The binder covered a mostly looped surface on a bacterial cytochrome c domain-containing protein. There, a glycine-rich stretch presented a methionine, a valine and a proline, with charged and polar side chains around them.

Target sequence: MKRYAALALMLTLTTGAAMADEPVYTVTDGYKVDANTMKGFRTWRAAACDRCHGANQEGMVGPSLVNSLKTLTKEEFVKTVRDGRLEKGMQSFGTSQQVMDNMDHLYAYLKGRSDGAITRAKVEEAK

Starting minibinder, 63 residues: SEEDMSEEDREMRREFMRAVKREFREIMKNGTAEEFVAYMKKNYAKAFRMFEPALMRYIRENA

Predicted structure:
Amino acid sequence: MKRYAALALMLTLTTGAAMADEPVYTVTDGYKVDANTMKGFRTWRAAACDRCHGANQEGMVGPSLVNSLKTLTKEEFVKTVRDGRLEKGMQSFGTSQQVMDNMDHLYAYLKGRSDGAITRAKVEEAK
Amino acid sequence: SEEDMSEEDREMRREFMRAVKREFREIMKNGTAEEFVAYMKKNYAKAFRMFEPALMRYIRENA
Repeated sequence: MKRYAALALMLTLTTGAAMADEPVYTVTDGYKVDANTMKGFRTWRAAACDRCHGANQEGMVGPSLVNSLKTLTKEEFVKTVRDGRLEKGMQSFGTSQQVMDNMDHLYAYLKGRSDGAITRAKVEEAK
Repeated sequence: SEEDMSEEDREMRREFMRAVKREFREIMKNGTAEEFVAYMKKNYAKAFRMFEPALMRYIRENA
């Protein structure tokens, strides 16, 4: 009986240490996203990324981002968007203030799509 | 069919065929034509559905 009380106390110590970082995105009901992820969706639309990658990021004349982001790190994603890959048909967005200022938010939106947690391309801001 | 295609769709097909040529070169270094088709179907899904005959013709001429 007394040994179970000690285990409960140890669980409270581990919760504080395990929560060092904020999640990349949050979503409810598959399409209600946090404000920063909503900025990512707006950046996606404004930069017209859908022209090459498809409105559902499934791939069109450019590759599927839903599939690519299963293996790309955030750092690789940022480098690709900033610098482009002109030889592969991906323009640089490094001179786009909107894209550069919202890079983390763009990543959050697309990562949520790739993870399957954001279940449709068109999202809404959660209250 | 090509006769039903808009000019916008023809431009999109040209853009897709550039991606097809690039990916074919990379994948066929160490892969098979079957692996190439599966890759294009998975990663270029919309254009693959629209322009599969052009992709399959390219494979026949270049594999």

Structures and outcomes alike were computed, not measured, with each substitution judged from its modelled interface.

In the starting design, the binder's Lys42 to Arg49, running from the second helix through a short loop into the third, lay along the target between Glu58 and Asn67. From the binder's first helix, Met12 reached the target's Met60, Glu15 met its Arg51 and Val61, and Arg22 met its Lys88. Each candidate was made from, and compared with, the best design so far, called the template.

Changing the binder's lysine 42 to histidine was disfavored by the calculation. Near the end of the second helix, Lys42 had rested against the target's Asn67 and hydrogen-bonded to it through its own backbone. Histidine offers the same backbone, so its shorter, stiffer side chain may have been the difficulty, but the candidate could not be placed reliably enough to tell.

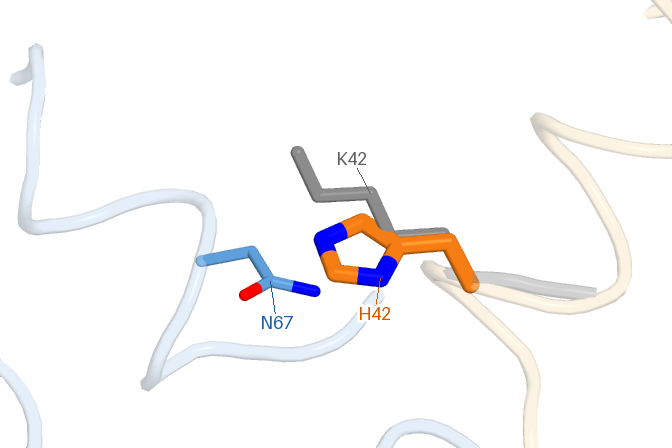
Lysine 42 to histidine beside the target's Asn67, with the old side chain in gray, the new one in orange and the target in blue. The close-ups each come from a single predicted structure, whose polar contacts are dashed; some don't hold up in repeat predictions, and the text doesn't count them.

Alanine 45 to serine, at the start of the third helix, underperformed in silico. Ala45 had paired its backbone with those of the target's Glu58 and Gly59 while leaning on Glu58. No dependable structure emerged for the serine candidate. Where backbones approach so closely, an added hydroxyl may lose its water without finding a partner.

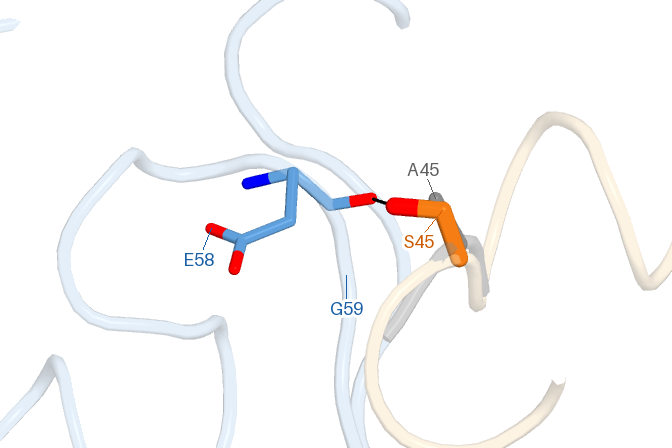
Alanine 45 to serine, with the target's Glu58 and Gly59.

In the first helix, arginine 13 to lysine was computed to be unfavorable. Arg13 had made no consistent contact with the target, and the candidate's position on the target was uncertain. The substitution preserved the positive charge, and the contacts did not explain the result.

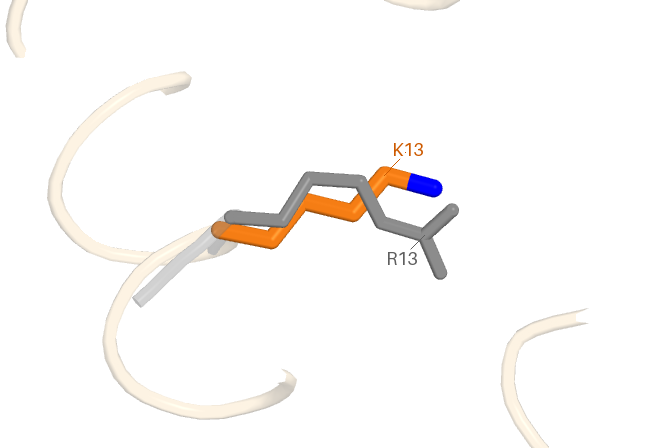
Arginine 13 to lysine, with no target residue near enough to be drawn.

Glutamate 11 to arginine, in the same helix, left the prediction essentially unchanged. Glu11 had no steady partner on the target, whereas Arg11 sat near the target's Arg51, positive beside positive. Meanwhile the binder's Glu8 gained a salt bridge to Arg51, so repulsion and attraction may have roughly cancelled. The starting design remained the template.

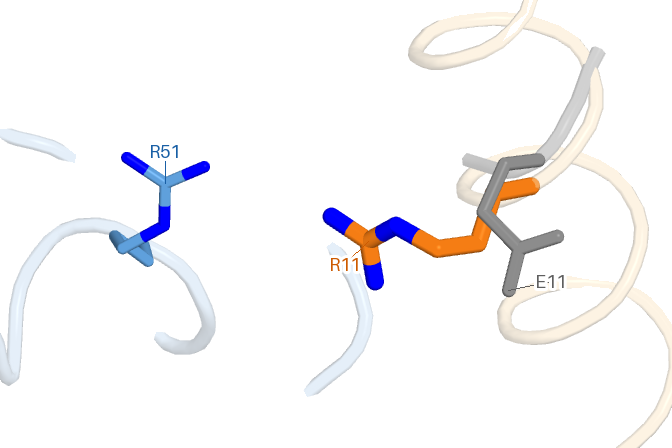
Glutamate 11 to arginine, with the target's Arg51.

Changing arginine 22 to glutamine made the design less likely to bind, by the model. From the first helix, Arg22 had lain against the target's Lys88 and hydrogen-bonded to its backbone. Glutamine can donate hydrogen bonds too, but it is shorter and uncharged and perhaps could not reach. There was no trustworthy pose in which to check.

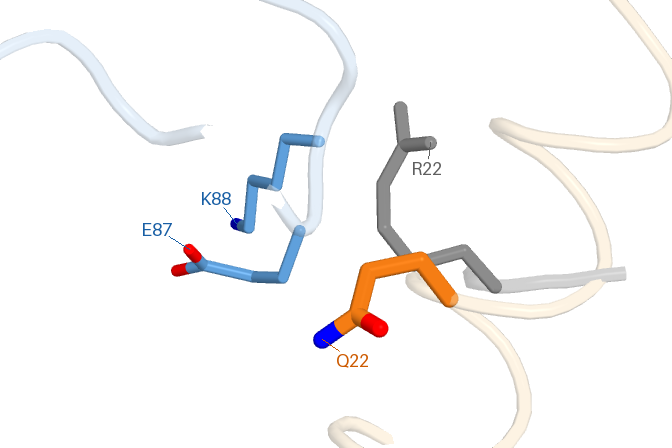
Arginine 22 to glutamine, with the target's Glu87 and Lys88.

Asparagine 43 to serine, at the end of the second helix, was strongly disfavored by the calculation. Asn43 had joined backbone to backbone with the target's Ser64 and also hydrogen-bonded to the target's Asn67. The model found no convincing placement for this candidate. Serine was plausibly too short to maintain the link to Asn67.

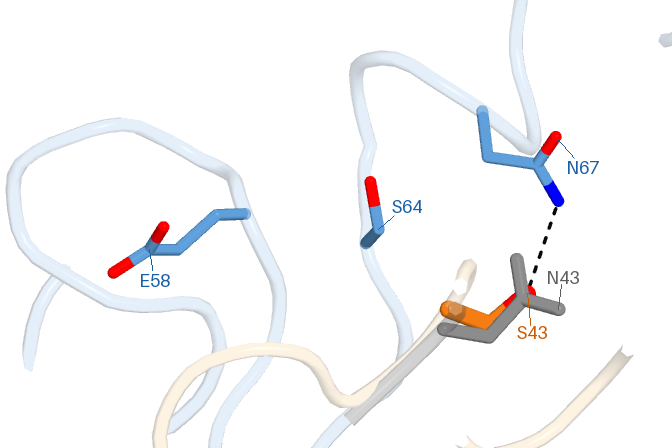
Asparagine 43 to serine, with the target's Glu58, Ser64 and Asn67.

In the loop between the second and third helices, tyrosine 44 to tryptophan was expected to hurt badly. Tyr44 had lain across the target's Val61, Gly62 and Pro63, where glycine's lack of a side chain lets a flat ring approach the backbone. Tryptophan is also aromatic, but its larger double ring may not have fitted, and the complex was left unresolved.

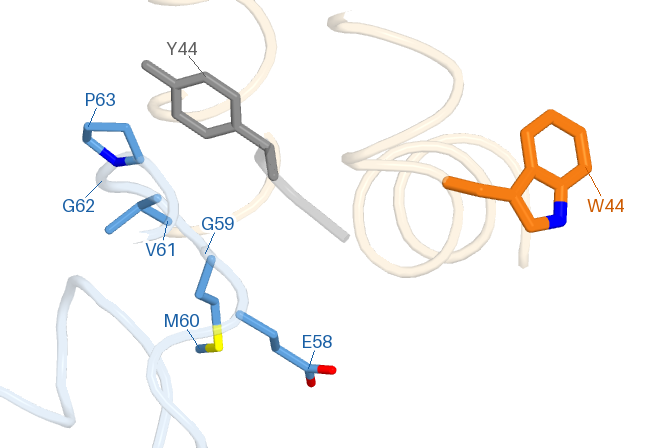
Tyrosine 44 to tryptophan, laid onto the template's pose, with the target's Glu58 through Pro63.

Tyrosine 44 to isoleucine underperformed by a wide margin in silico. The candidate had no reliable pose to compare with tyrosine's packing on the target's Val61 through Pro63. Isoleucine is hydrophobic but branched and without a flat face, which suggested that this patch required a particular shape as well as a nonpolar surface.

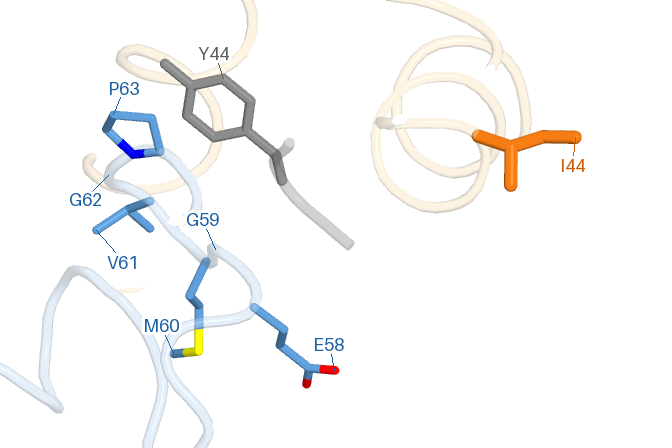
Tyrosine 44 to isoleucine, laid onto the template's pose, with the target's Glu58 through Pro63.

Changing lysine 42 to glutamine was favored by the calculation. Gln42 kept the backbone hydrogen bond to the target's Asn67 but no longer packed against that residue, so no added contact accounted for the gain. A neutral, flexible side chain comfortable in a helix may have suited the spot better than lysine's charge or histidine's ring. This candidate became the template.

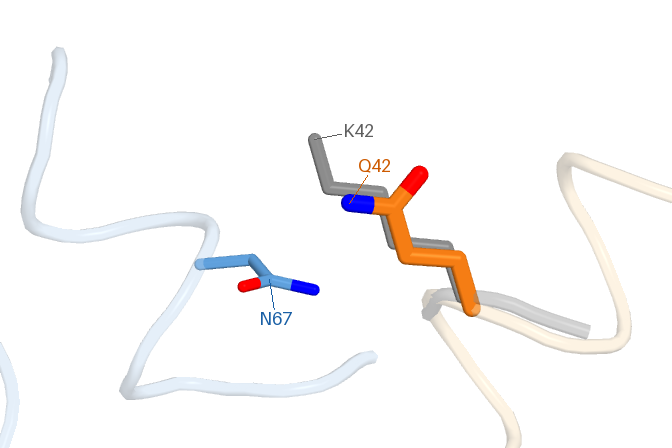
Lysine 42 to glutamine, with the target's Asn67.

On the new template, tyrosine 44 to methionine was computed to be highly unfavorable. With the ring that had covered the target's Val61, Gly62 and Pro63 removed, the model could not settle on an arrangement. Methionine adapts to many hydrophobic sites, but its thin chain apparently could not stand in for a broad, rigid surface.

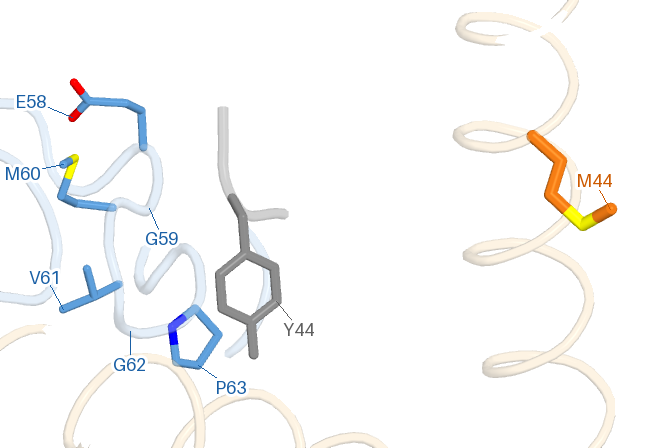
Tyrosine 44 to methionine, laid onto the template's pose, with the target's Glu58 through Pro63.

The candidate carrying tyrosine 44 to leucine was far less likely to bind, by the model. It gave up tyrosine's fit against the same target residues and yielded no credible pose. Larger, branched and flexible replacements had now all fared poorly, pointing to tyrosine's size and shape, although none separated the role of its ring from that of its hydroxyl.

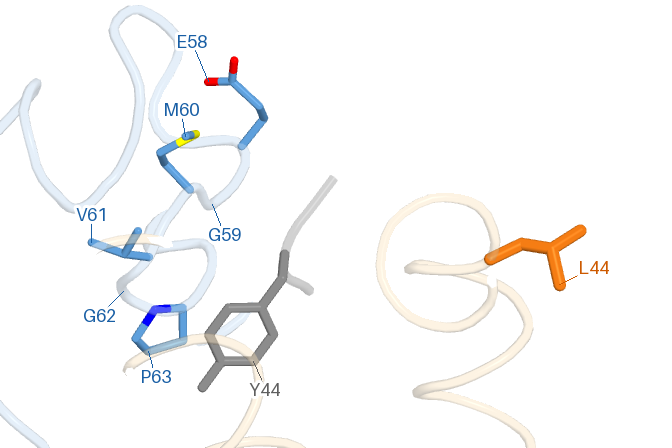
Tyrosine 44 to leucine, laid onto the template's pose, with the target's Glu58 through Pro63.

Asparagine 43 to aspartate was expected to hurt severely. Asn43 had hydrogen-bonded to the target's Ser64 and Asn67, while the aspartate candidate's contacts were too uncertain to read. Aspartate has nearly the same shape, but it is charged and its side chain cannot normally donate a hydrogen bond. Taken with serine, this implied a need for both the reach and the chemistry of a neutral amide.

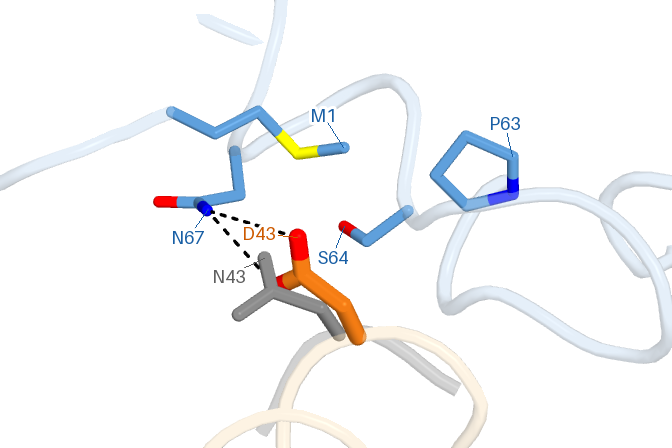
Asparagine 43 to aspartate, with the target's Met1, Pro63, Ser64 and Asn67.

In the third helix, alanine 47 to asparagine was heavily disfavored by the calculation. Ala47 had sat against the target's Met60, a small nonpolar group meeting a nonpolar side chain. The candidate could not be positioned with any assurance, but a larger, polar amide probably found too little room there.

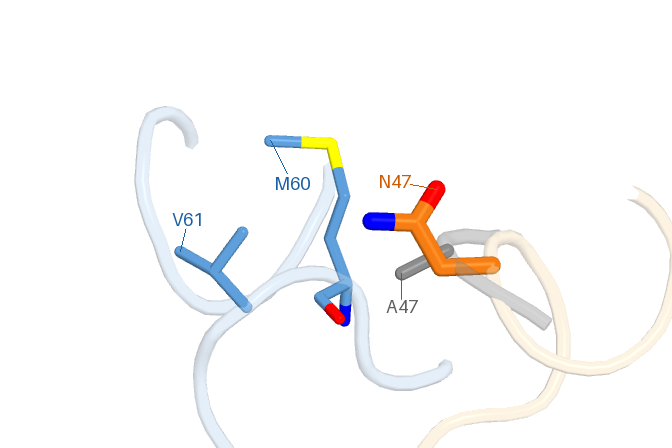
Alanine 47 to asparagine, with the target's Met60 and Val61.

Glutamate 15 to methionine, in the first helix, outperformed the template in silico. In that template Glu15 touched the target's Val61 but no longer showed its original salt bridge to the target's Arg51. Met15 kept the Val61 contact, and a hydrophobic side chain presumably suited it better than a carboxylate, which is costly to withdraw from water. Met15 was carried forward with Gln42.

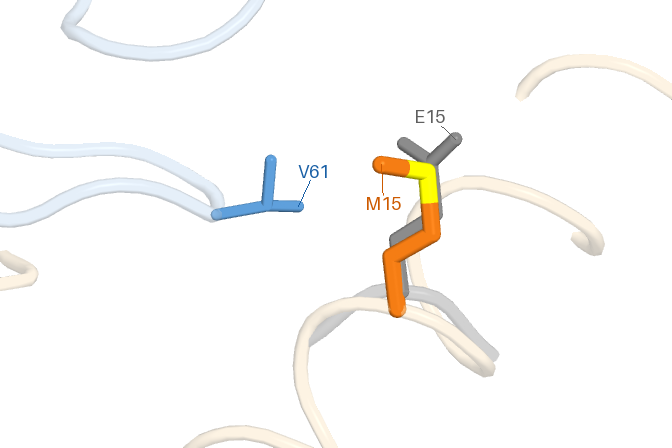
Glutamate 15 to methionine, with the target's Val61.

Alanine 47 to methionine was computed to be very unfavorable. Met47 still touched the target's Met60, but the binder shifted. Its Ala19 and Arg22 gained contacts with the target's Val61, and its Gln42 traded the backbone hydrogen bond to Asn67 for packing. The binder's Met12 left Met60, and its Ala45 lost the backbone bond to the target's Glu58. Since polar and nonpolar replacements both did badly, size was the likely constraint.

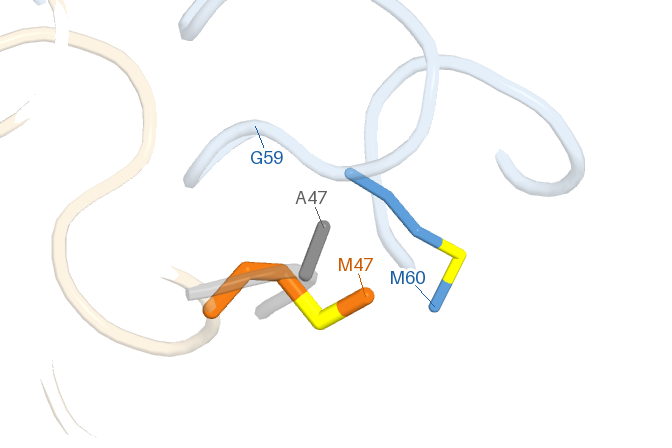
Alanine 47 to methionine, with the target's Gly59 and Met60.

In the first helix, alanine 19 to valine was expected to help. Both side chains only grazed the target's Val61. Elsewhere, the binder's Phe51 came to rest on the target's Met60, while its Arg22 drew near the like charge of the target's Lys88. The benefit may have been indirect, with the extra bulk adjusting how the helices sat around Met60. Val19 joined the template.

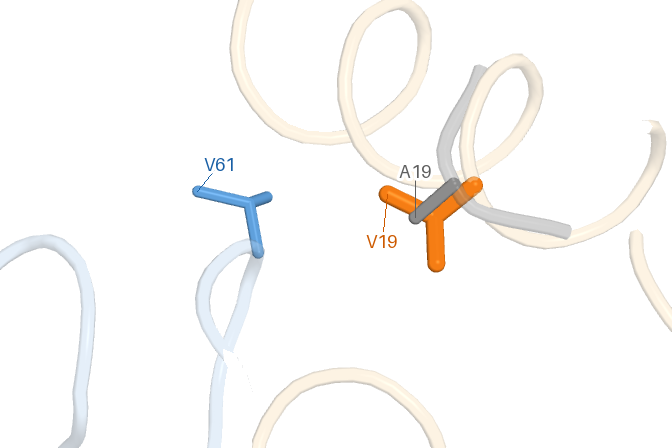
Alanine 19 to valine, with the target's Val61.

Valine 19 to serine made the design less likely to bind, by the model. Ser19 formed a hydrogen bond to the backbone of the target's Val61, which valine had merely brushed, and the binder's Arg22 no longer crowded the charge of the target's Lys88. However, the binder's Phe51 lost its packing on the target's Met60. That nonpolar contact seemed to be worth more than the new hydrogen bond, and valine stayed.

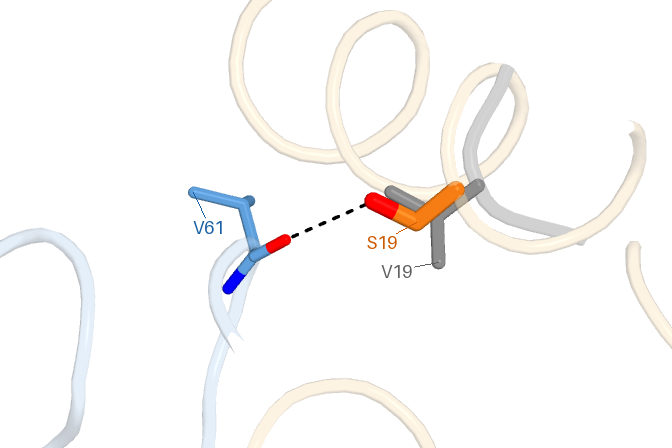
Valine 19 to serine, with the target's Val61.

Lysine 46 to tyrosine, in the third helix, greatly underperformed in silico. Lys46 had lain against the target's Glu58 and Met60, with a backbone hydrogen bond to Gly59. Tyr46 retained the Gly59 and Met60 contacts but not the one with Glu58. The binder's Met50 and Phe51 also came off Met60, and its Gln42 exchanged the backbone bond to the target's Asn67 for other contacts with that residue. The bulky ring may have displaced its neighbors from Met60.

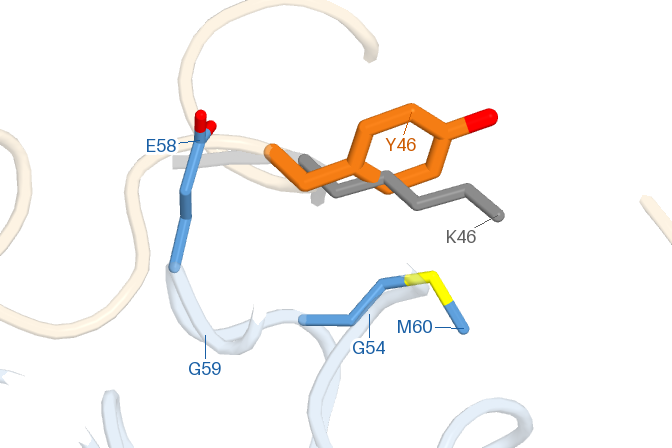
Lysine 46 to tyrosine, with the target's Gly54, Glu58, Gly59 and Met60.

Lysine 46 to glutamate was computed to be about neutral. Glu46 kept the backbone bond to the target's Gly59, packed against its Gly54, Asn56 and Glu58, and hydrogen-bonded to its backbone from Ala55 through Glu58. The binder's Val19 also settled onto Val61, and its Ala47 took over from Ala45 in bonding to Gly59. These gains may have been offset by the negative charge close to Glu58 and the departure of the binder's Phe51 from the target's Met60. The template kept lysine.

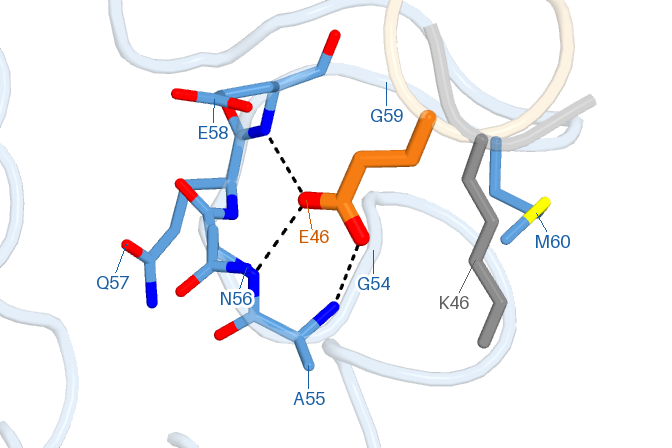
Lysine 46 to glutamate, with the target's Gly54 through Met60.

The best design overall combined glutamate 15 to methionine, alanine 19 to valine and lysine 42 to glutamine, and the calculation strongly favored it over the start, with a confidently predicted interface.

Final sequence: SEEDMSEEDREMRRMFMRVVKREFREIMKNGTAEEFVAYMKQNYAKAFRMFEPALMRYIRENA

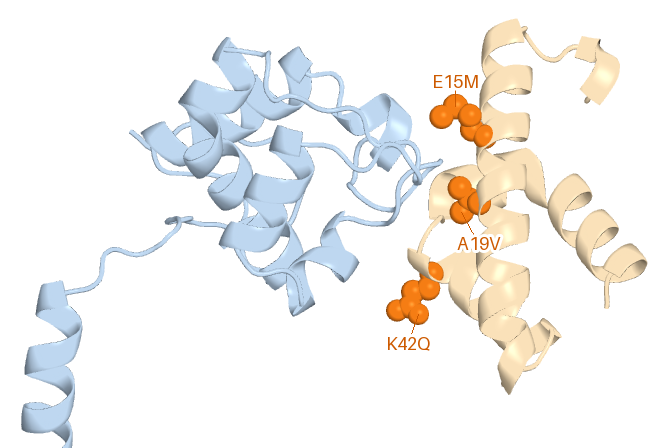
The whole final complex, with the target in pale blue, the binder in pale orange and the side chains that differ from the start as orange spheres.

Against this target, the predictions favored a binder whose residues 42 to 47 followed the target's surface closely, making backbone hydrogen bonds to its Glu58, Gly59, Ser64 and Asn67. Within that binder segment they preferred neutral amides, glutamine at 42 and asparagine at 43, then tyrosine at 44 over the target's Val61 through Pro63, and small alanines at 45 and 47. Position 46 accepted lysine or glutamate, flexible side chains of opposite charge that both lay along the target's Glu58.

Around that core, the predictions favored nonpolar cover for the target's Met60 and Val61, supplied by the binder's Met12, Met15, Met50 and Phe51, with Val19 close by. At the edges, the binder's Glu8 and Arg49 formed salt bridges with the target's Arg51 and Glu58 respectively, though neither was varied, and arginine was preferred to glutamine at 22. The changes most strongly disfavored were replacing the binder's Asn43 or Tyr44, enlarging Ala47, and putting a bulky tyrosine at 46. Extra hydrogen bonds brought no predicted gain when they came with a loss of packing around the target's Met60.